Interviewer: The target is a DUF6516 family protein from Halococcus, and the binder is an 84-residue minibinder.
Target: MPDGESNIDTVLDETRKEDNRIIHRKVILVPESSEYPDGVKYTFHYGTLDDETLLRYDNSHGWHERHVGDSVEEIEYPGIAELYEQFVNEIEGM
Starting binder: NKKEKKRKYSEEIREKLLNRLIKLFKEEGAYDEKLINEIIKILSQEEFAFSDIARLVLKYIKDKEVIKKADDLIFRIQIEALEQ

A model of the two together, with the target as the first chain:
């Protein structure tokens, strides 16, 4: 297997505060595997300063998840660009 | 530490980013010649990180809506570059 360090590449890992909210965006290129068949690991998180999740998209468990508060559902992955646009549009309505 | 790697991006990506940022800033009444000159300086390097351009926007632009639009634009072009 190739060296994981040479095949893991951070594209974005930024956190911003906006009013009383935290927005975290993380995208890492990873080797394609059964856990990451799309070759990407991501987190798009919108939450409170007290670490409550209002909306989060991530795939850290081997499938694509959408979190709203305590609710979690598996989603179809539309691609990273479309998912980010969806995330941005949704947090604007909150 | 949240450090993006510098990479060598195509001329197409560089030109698209610059042109779209100029267009955005002009449409929003936020065009700043010093900001654009610094962006051009980064884009002229053999390798650069998109996060360095995003930091320049934060340094010069104070309108939160413009900052969000620029940040979204930069990230979308960054993703486009990876799909090539």
């Amino acid at each position: 297997m190739p060296d994981g360090e040479s095949n893991i590449d951070t594209v974005l890992d930024e956190t911003r505060k906006e009013d009383n909210r935290i927005i975290h965006r993380k995208v890492i290129l990873v080797p394609e595997s059964s856990e990451y068949p799309d070759g990407v690991k991501y987190t798009f998180h919108y939450g409170t300063l007290d670490d409550e999740t209002l909306l989060r998209y991530d795939n850290s468990h081997g499938w694509h998840e959408r979190h709203v508060g305590d609710s979690v559902e598996e989603i179809e992955y539309p691609g990273i660009a479309e998912l980010y646009e969806q995330f941005v549009n949704e947090i604007e309505g909150m | 530490n949240k450090k993006e790697k510098k990479r060598k991006y195509s001329e197409e990506i560089r030109e698209k980013l610059l042109n779209r940022l100029i267009k955005l800033f002009k449409e929003e009444g936020a065009y700043d010649e010093k900001l654009i000159n610094e962006i051009i300086k980064i884009l002229s390097q053999e390798e650069f990180a998109f996060s360095d351009i995003a930091r320049l926007v934060l340094k010069y632009i104070k309108d939160k809506e413009v900052i969000k639009k620029a940040d979204d634009l930069i990230f979308r072009i960054q993703i486009e570059a990876l799909e090539q």
All structures here are computed models, and whether each edit helps or hurts binding is likewise a computer prediction that no measurement has confirmed. The first edit is D71L. D71 sits on the binder's fourth helix, forming salt bridges with the target's R16 and R25, though the target's acidic E14 is also close. Claim: the D71L variant is a better predicted binder than the working design. Agree or disagree?

Designer: Disagree; it is predicted to bind worse. The model no longer settles on a trustworthy pose, so I can't list new contacts for L71. A likely reason is charge: leucine cannot pair with two arginines. The working design keeps D71.

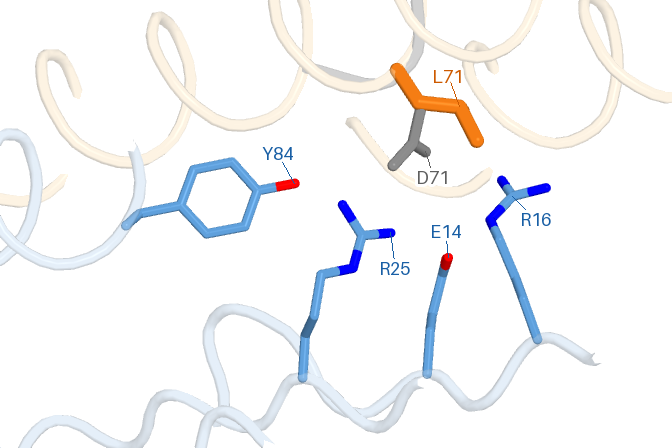
D71L, with the variant laid onto the earlier design's pose: old side chain gray, new one orange, and target residues E14, R16, R25 and Y84 blue. In every panel, a dashed line is a polar contact in that particular model; the description keeps to bonds found in a majority of the models.

Interviewer: Next is K2L, in the loop at the start of the binder. K2 has no lasting contact with the target. Is it correct to say that this variant outperforms the working design in predicted binding?

Designer: Incorrect; the two are predicted to be about level. L2 does rest against the target's T10, and Q78 picks up L12, but F75 loses V27. Perhaps the small gain at the edge is offset by that loss. The edit is not carried forward.

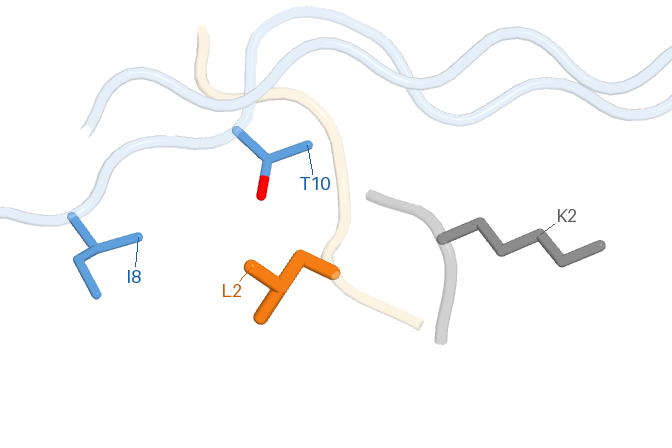
K2L, with the old binder laid onto the new pose, near target residues I8 and T10.

Interviewer: R76L, then. R76 is on helix 4 and makes a salt bridge with the target's E85. Does replacing it reduce predicted binding?

Designer: No, it increases it, and by a large margin. L76 lies against the target's A81, Y84 and E85. Nearby, F75 gains E14 but loses F44, I79 gains V27, and Q78 trades V11 for L12. The likely reason is that a greasy side chain suits A81 and the ring of Y84 better than a charged one does, even at the cost of a salt bridge. R76L joins the working design.

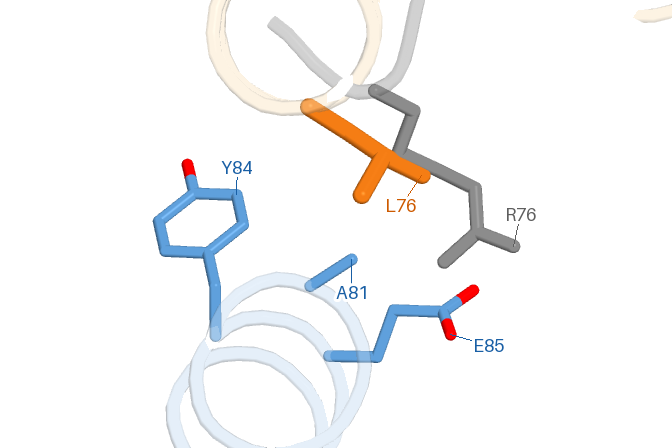
R76L on helix 4, facing target residues A81, Y84 and E85.

Interviewer: Stay at that position and try L76K. L76 now touches A81, Y84 and E85. Claim: the lysine variant is the better predicted binder. Agree or disagree?

Designer: Disagree; it is predicted to be far worse. K76 recovers a salt bridge with E85 but no longer packs against A81 or Y84. Together with R76L, this suggests that one charge pair with E85 doesn't repay the lost greasy contact. L76 stays.

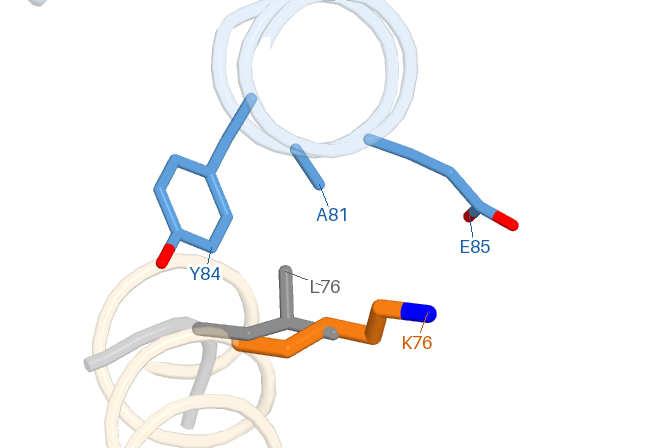
L76K on helix 4, beside target residues A81, Y84 and E85.

Interviewer: Back to position 71, with D71V. The aspartate still bridges R16 and R25, lies against R16, and has E14 nearby. Is it correct that the valine variant outperforms the working design in predicted binding?

Designer: Incorrect; it is predicted to fall far behind. As with leucine, the model offers no reliable pose, so V71's contacts can't be read. Valine is smaller than leucine but equally uncharged, which again points to the missing negative charge. D71 remains.

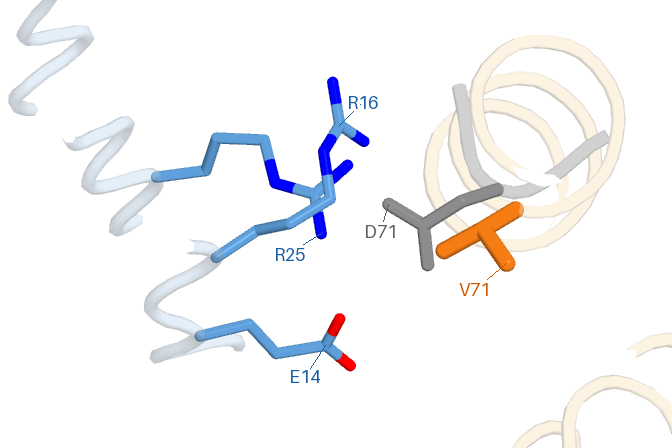
D71V, with the variant laid onto the earlier design's pose, near target residues E14, R16 and R25.

Interviewer: I79L is a subtle one. I79, on helix 4, packs against the target's V27, I80, A81 and Y84. Does the edit reduce predicted binding?

Designer: No, predicted binding improves. L79 touches the same four residues, so its own contacts don't explain the gain. Around it, F75 swaps E14 for F44, while Q78 and L82 both pick up V11, giving up L12 and T10 respectively. Isoleucine and leucine are equally greasy and differ in shape, so a slightly better fit is plausible, but that is a guess. L79 is carried forward with L76.

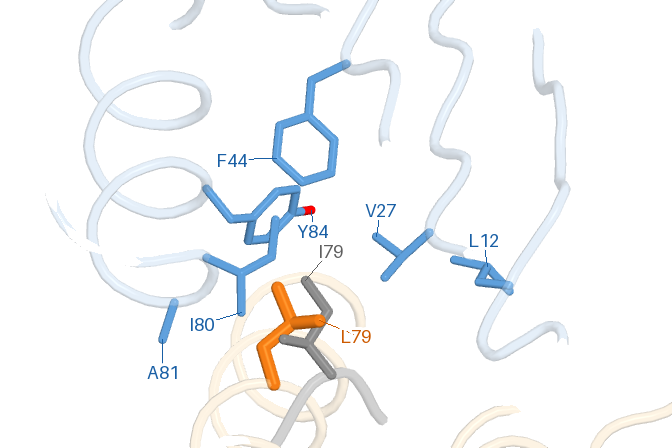
I79L on helix 4, among target residues L12, V27, F44, I80, A81 and Y84.

Interviewer: Now D71E, which keeps the negative charge. D71 bridges R16 and R25 and sits close to E14. Claim: this variant is a better predicted binder than the working design. Agree or disagree?

Designer: Disagree; it is predicted to be worse. E71 holds its salt bridge with R16, but the one with R25 is gone. Charge alone seems not to be enough here; the longer side chain may not serve both arginines. The aspartate stays.

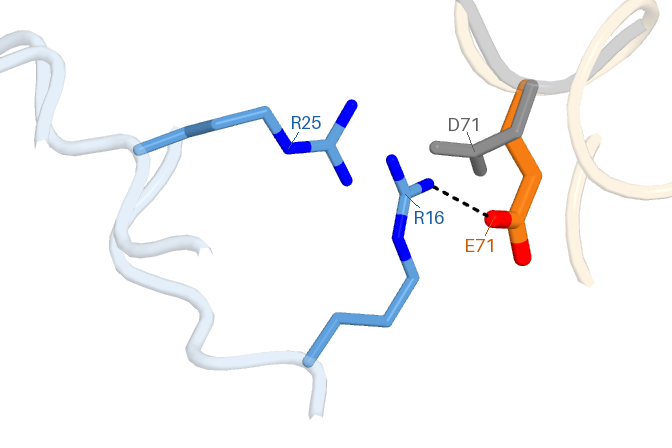
D71E on helix 4, near target residues R16 and R25.

Interviewer: At the very start of the chain, N1K. N1 only grazes the target's D13. Is it correct that the edit outperforms the working design in predicted binding?

Designer: Incorrect; it is predicted to be on par. K1 makes no lasting contact, despite acidic residues nearby, and F75 loses F44. A position that does so little probably has little to give or lose. The working design is unchanged.

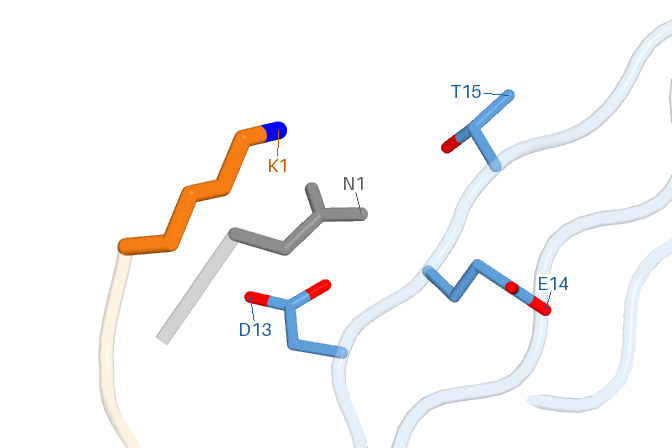
N1K at the start of the binder, near target residues D13, E14 and T15.

Interviewer: E4K reverses a charge in the same opening loop. E4 has only a light touch on the target's V11. Does the edit reduce predicted binding?

Designer: Yes, it reduces it. That is awkward to explain, because K4 gains a salt bridge with the target's E14, and E83 gains a hydrogen bond to the backbone of A81. The one listed loss is F75's contact with V27. That may matter, but the contacts don't settle it. E4 stays.

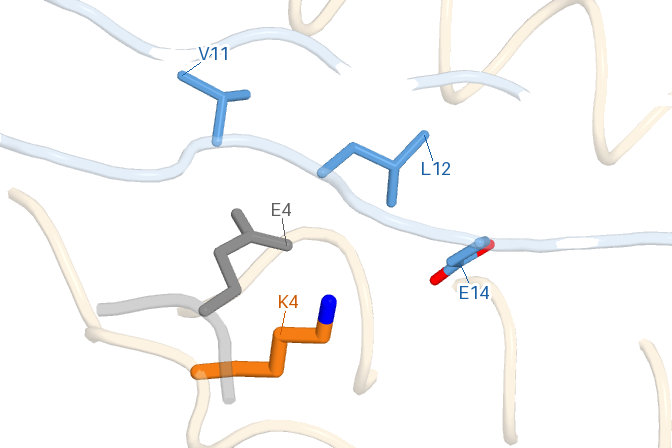
E4K in the opening loop, near target residues V11, L12 and E14.

Interviewer: F75M, on helix 4. F75 packs against the target's L12, R25, V27, F44 and Y84. Claim: methionine makes the better predicted binder. Agree or disagree?

Designer: Disagree; it is predicted to be far worse. M75 still reaches L12, R25 and Y84, but V27 and F44 are lost. Methionine is greasy too, so the likely shortfall is the broad aromatic ring, which covers more of this patch. F75 is kept.

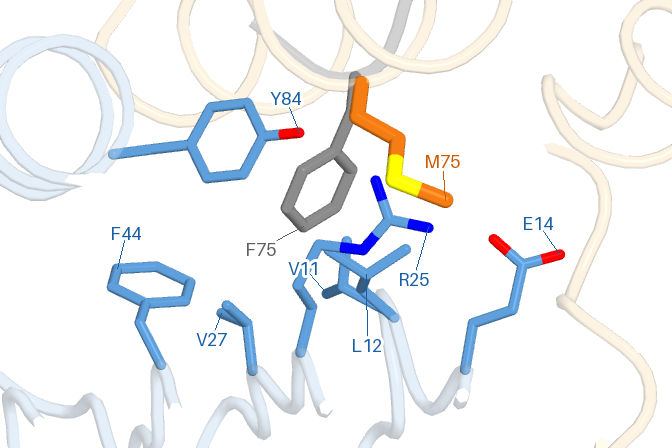
F75M on helix 4, among target residues V11, L12, E14, R25, V27, F44 and Y84.

Interviewer: L79S puts a small polar side chain where L79 packs against V27, I80, A81 and Y84. Is it correct that this variant outperforms the working design in predicted binding?

Designer: Incorrect; it is predicted to do far worse. The model has no dependable pose, so there are no new contacts to describe. Serine is probably too small and too polar to replace leucine on such a greasy surface. L79 stays.

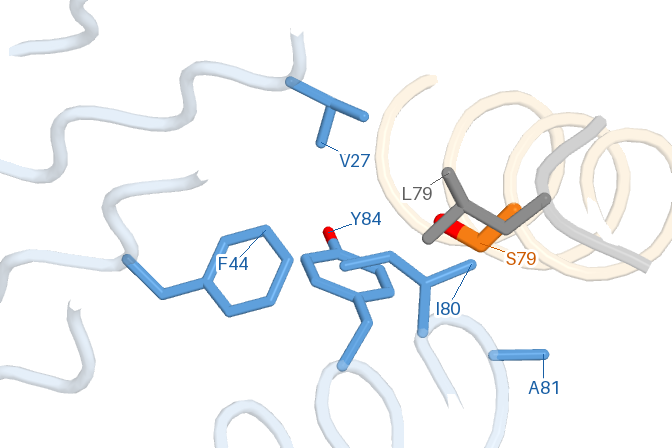
L79S on helix 4, near target residues V27, F44, I80, A81 and Y84.

Interviewer: One turn of the helix away from L82 lies Q78, which rests on the target's V11. The edit is Q78I. Does it reduce predicted binding?

Designer: No, it increases it. Oddly, I78 touches V11 only lightly. The visible gains are elsewhere: E4 and F50 now contact L12, and K5 forms a backbone-to-backbone hydrogen bond with T10, while F75 loses F44. A greasy residue may suit the neighborhood of V11 better than a polar one, but the direct contact doesn't prove it. Q78I joins R76L and I79L in the working design.

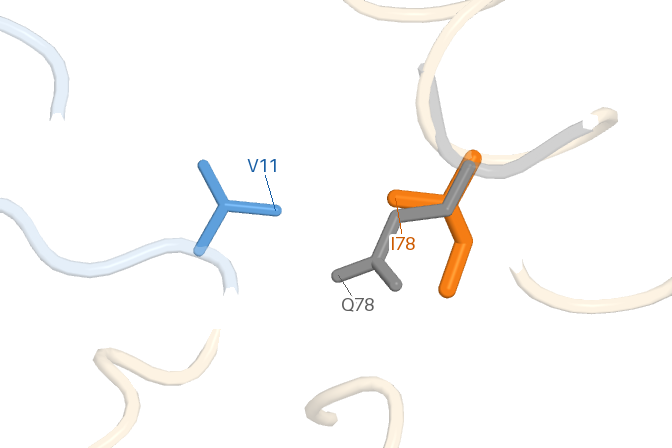
Q78I on helix 4, beside target residue V11.

Interviewer: D72E lengthens another acid on helix 4. D72 has a salt bridge with the target's R25, a hydrogen bond to Y84 and contact with V88. Claim: the glutamate variant is the better predicted binder. Agree or disagree?

Designer: Disagree; it is predicted to be far worse. E72 keeps only V88; the links to R25 and Y84 vanish. The charge is the same, so side-chain length is the likely culprit. D72 stays.

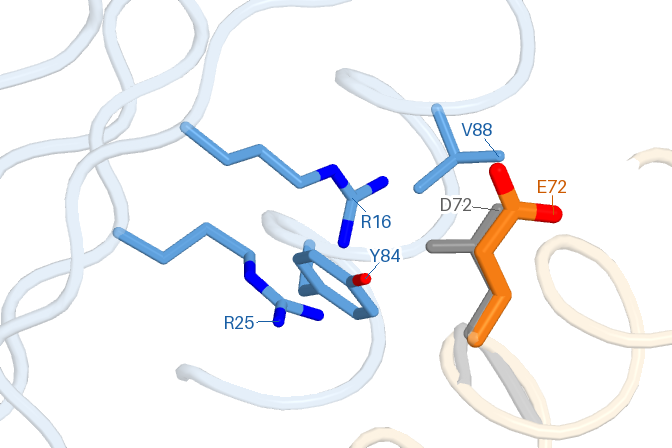
D72E on helix 4, near target residues R16, R25, Y84 and V88.

Interviewer: K68R swaps one positive side chain for another on helix 4. K68 just brushes the target's E18. Is it correct that the arginine variant outperforms the working design in predicted binding?

Designer: Incorrect; the prediction is a near tie. R68 does form a salt bridge with E18, yet that brings no clear gain. Both residues carry the charge that suits E18, which may be why little changes. K68 is retained.

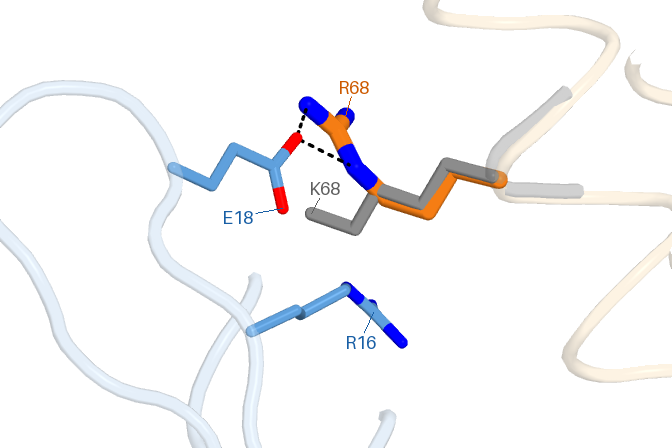
K68R on helix 4, near target residues R16 and E18.

Interviewer: F75D, now. F75 currently packs against L12, R25, V27 and Y84. Does an aspartate there reduce predicted binding?

Designer: Yes, and severely. D75 gains a salt bridge with R25 and a hydrogen bond to Y84, and still touches L12, but it loses V27 and brings its negative charge near E14. In the loop, K2, E4 and K5 also lose contacts with D13, L12 and T10. A small charged group is probably a poor stand-in for an aromatic ring on this greasy patch. F75 stays.

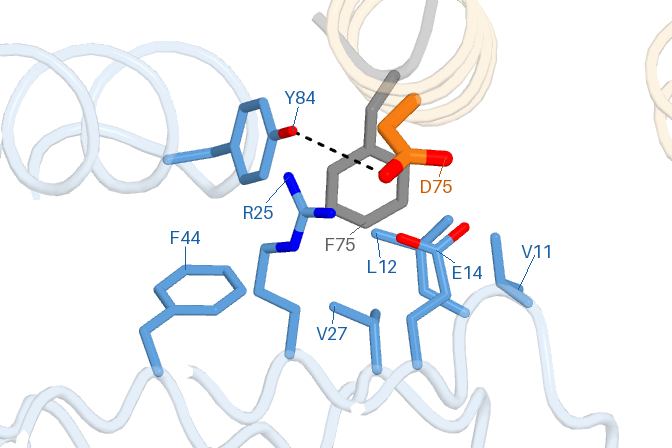
F75D on helix 4, among target residues V11, L12, E14, R25, V27, F44 and Y84.

Interviewer: And L82M, near the end of helix 4, where L82 packs against V11. Claim: this variant is a better predicted binder than the working design. Agree or disagree?

Designer: Disagree; it is predicted to be far worse. M82 still packs against V11, so the local contact doesn't explain the drop. The same three loop contacts, from K2, E4 and K5, disappear, which may contribute. L82 stays.

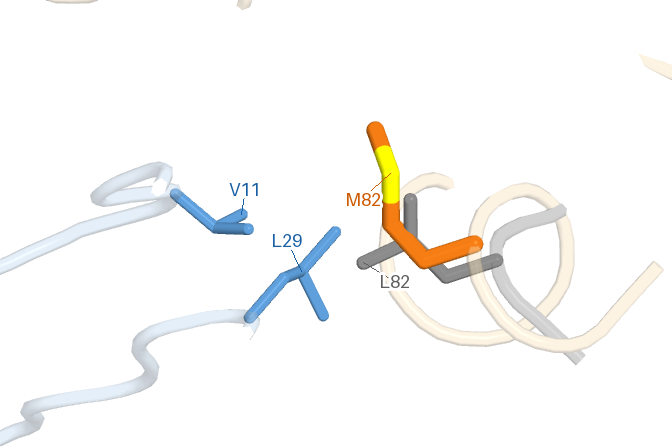
L82M on helix 4, near target residues V11 and L29.

Interviewer: Where does that leave the working design?

Designer: The best design overall carries R76L, I79L and Q78I, and is predicted to bind far better than the start.
Final binder: NKKEKKRKYSEEIREKLLNRLIKLFKEEGAYDEKLINEIIKILSQEEFAFSDIARLVLKYIKDKEVIKKADDLIFLIILEALEQ

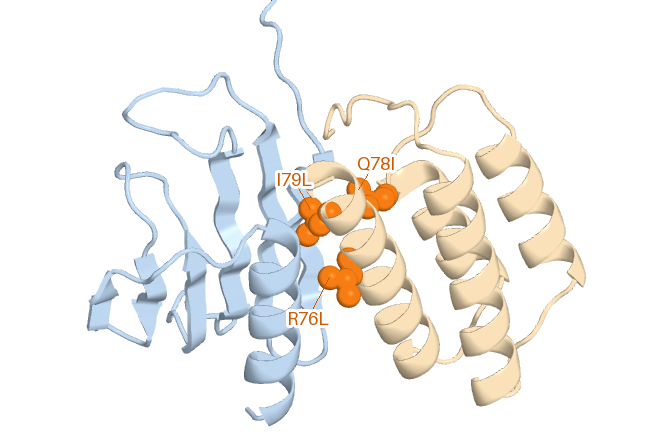
The whole final complex, with the target pale blue, the binder pale orange, and the side chains that differ from the start shown as orange spheres.

Interviewer: So what does this target want from a binder?

Designer: The predictions favor a helix with a greasy face and two short acids. At 76 they favor leucine against A81 and Y84; arginine and lysine both fare far worse, despite pairing with E85. At 79 they favor leucine, then isoleucine, with serine far behind. Position 75 wants phenylalanine's ring over L12, V27 and Y84, not methionine or aspartate. At 82, leucine is favored over methionine, for reasons the contacts leave open.

Interviewer: And the charges?

Designer: Keep aspartate at 71 and 72, facing R16 and R25. Glutamate is predicted to be worse at both, and uncharged residues fail at 71. Isoleucine is favored over glutamine at 78, though its direct contact is slight. Positions 1, 2 and 68 tolerate the single edits tried, while lysine at 4 is best avoided. Above all, don't trade greasy contact for a lone salt bridge on the helix's central face, and don't count new contacts as proof of better binding.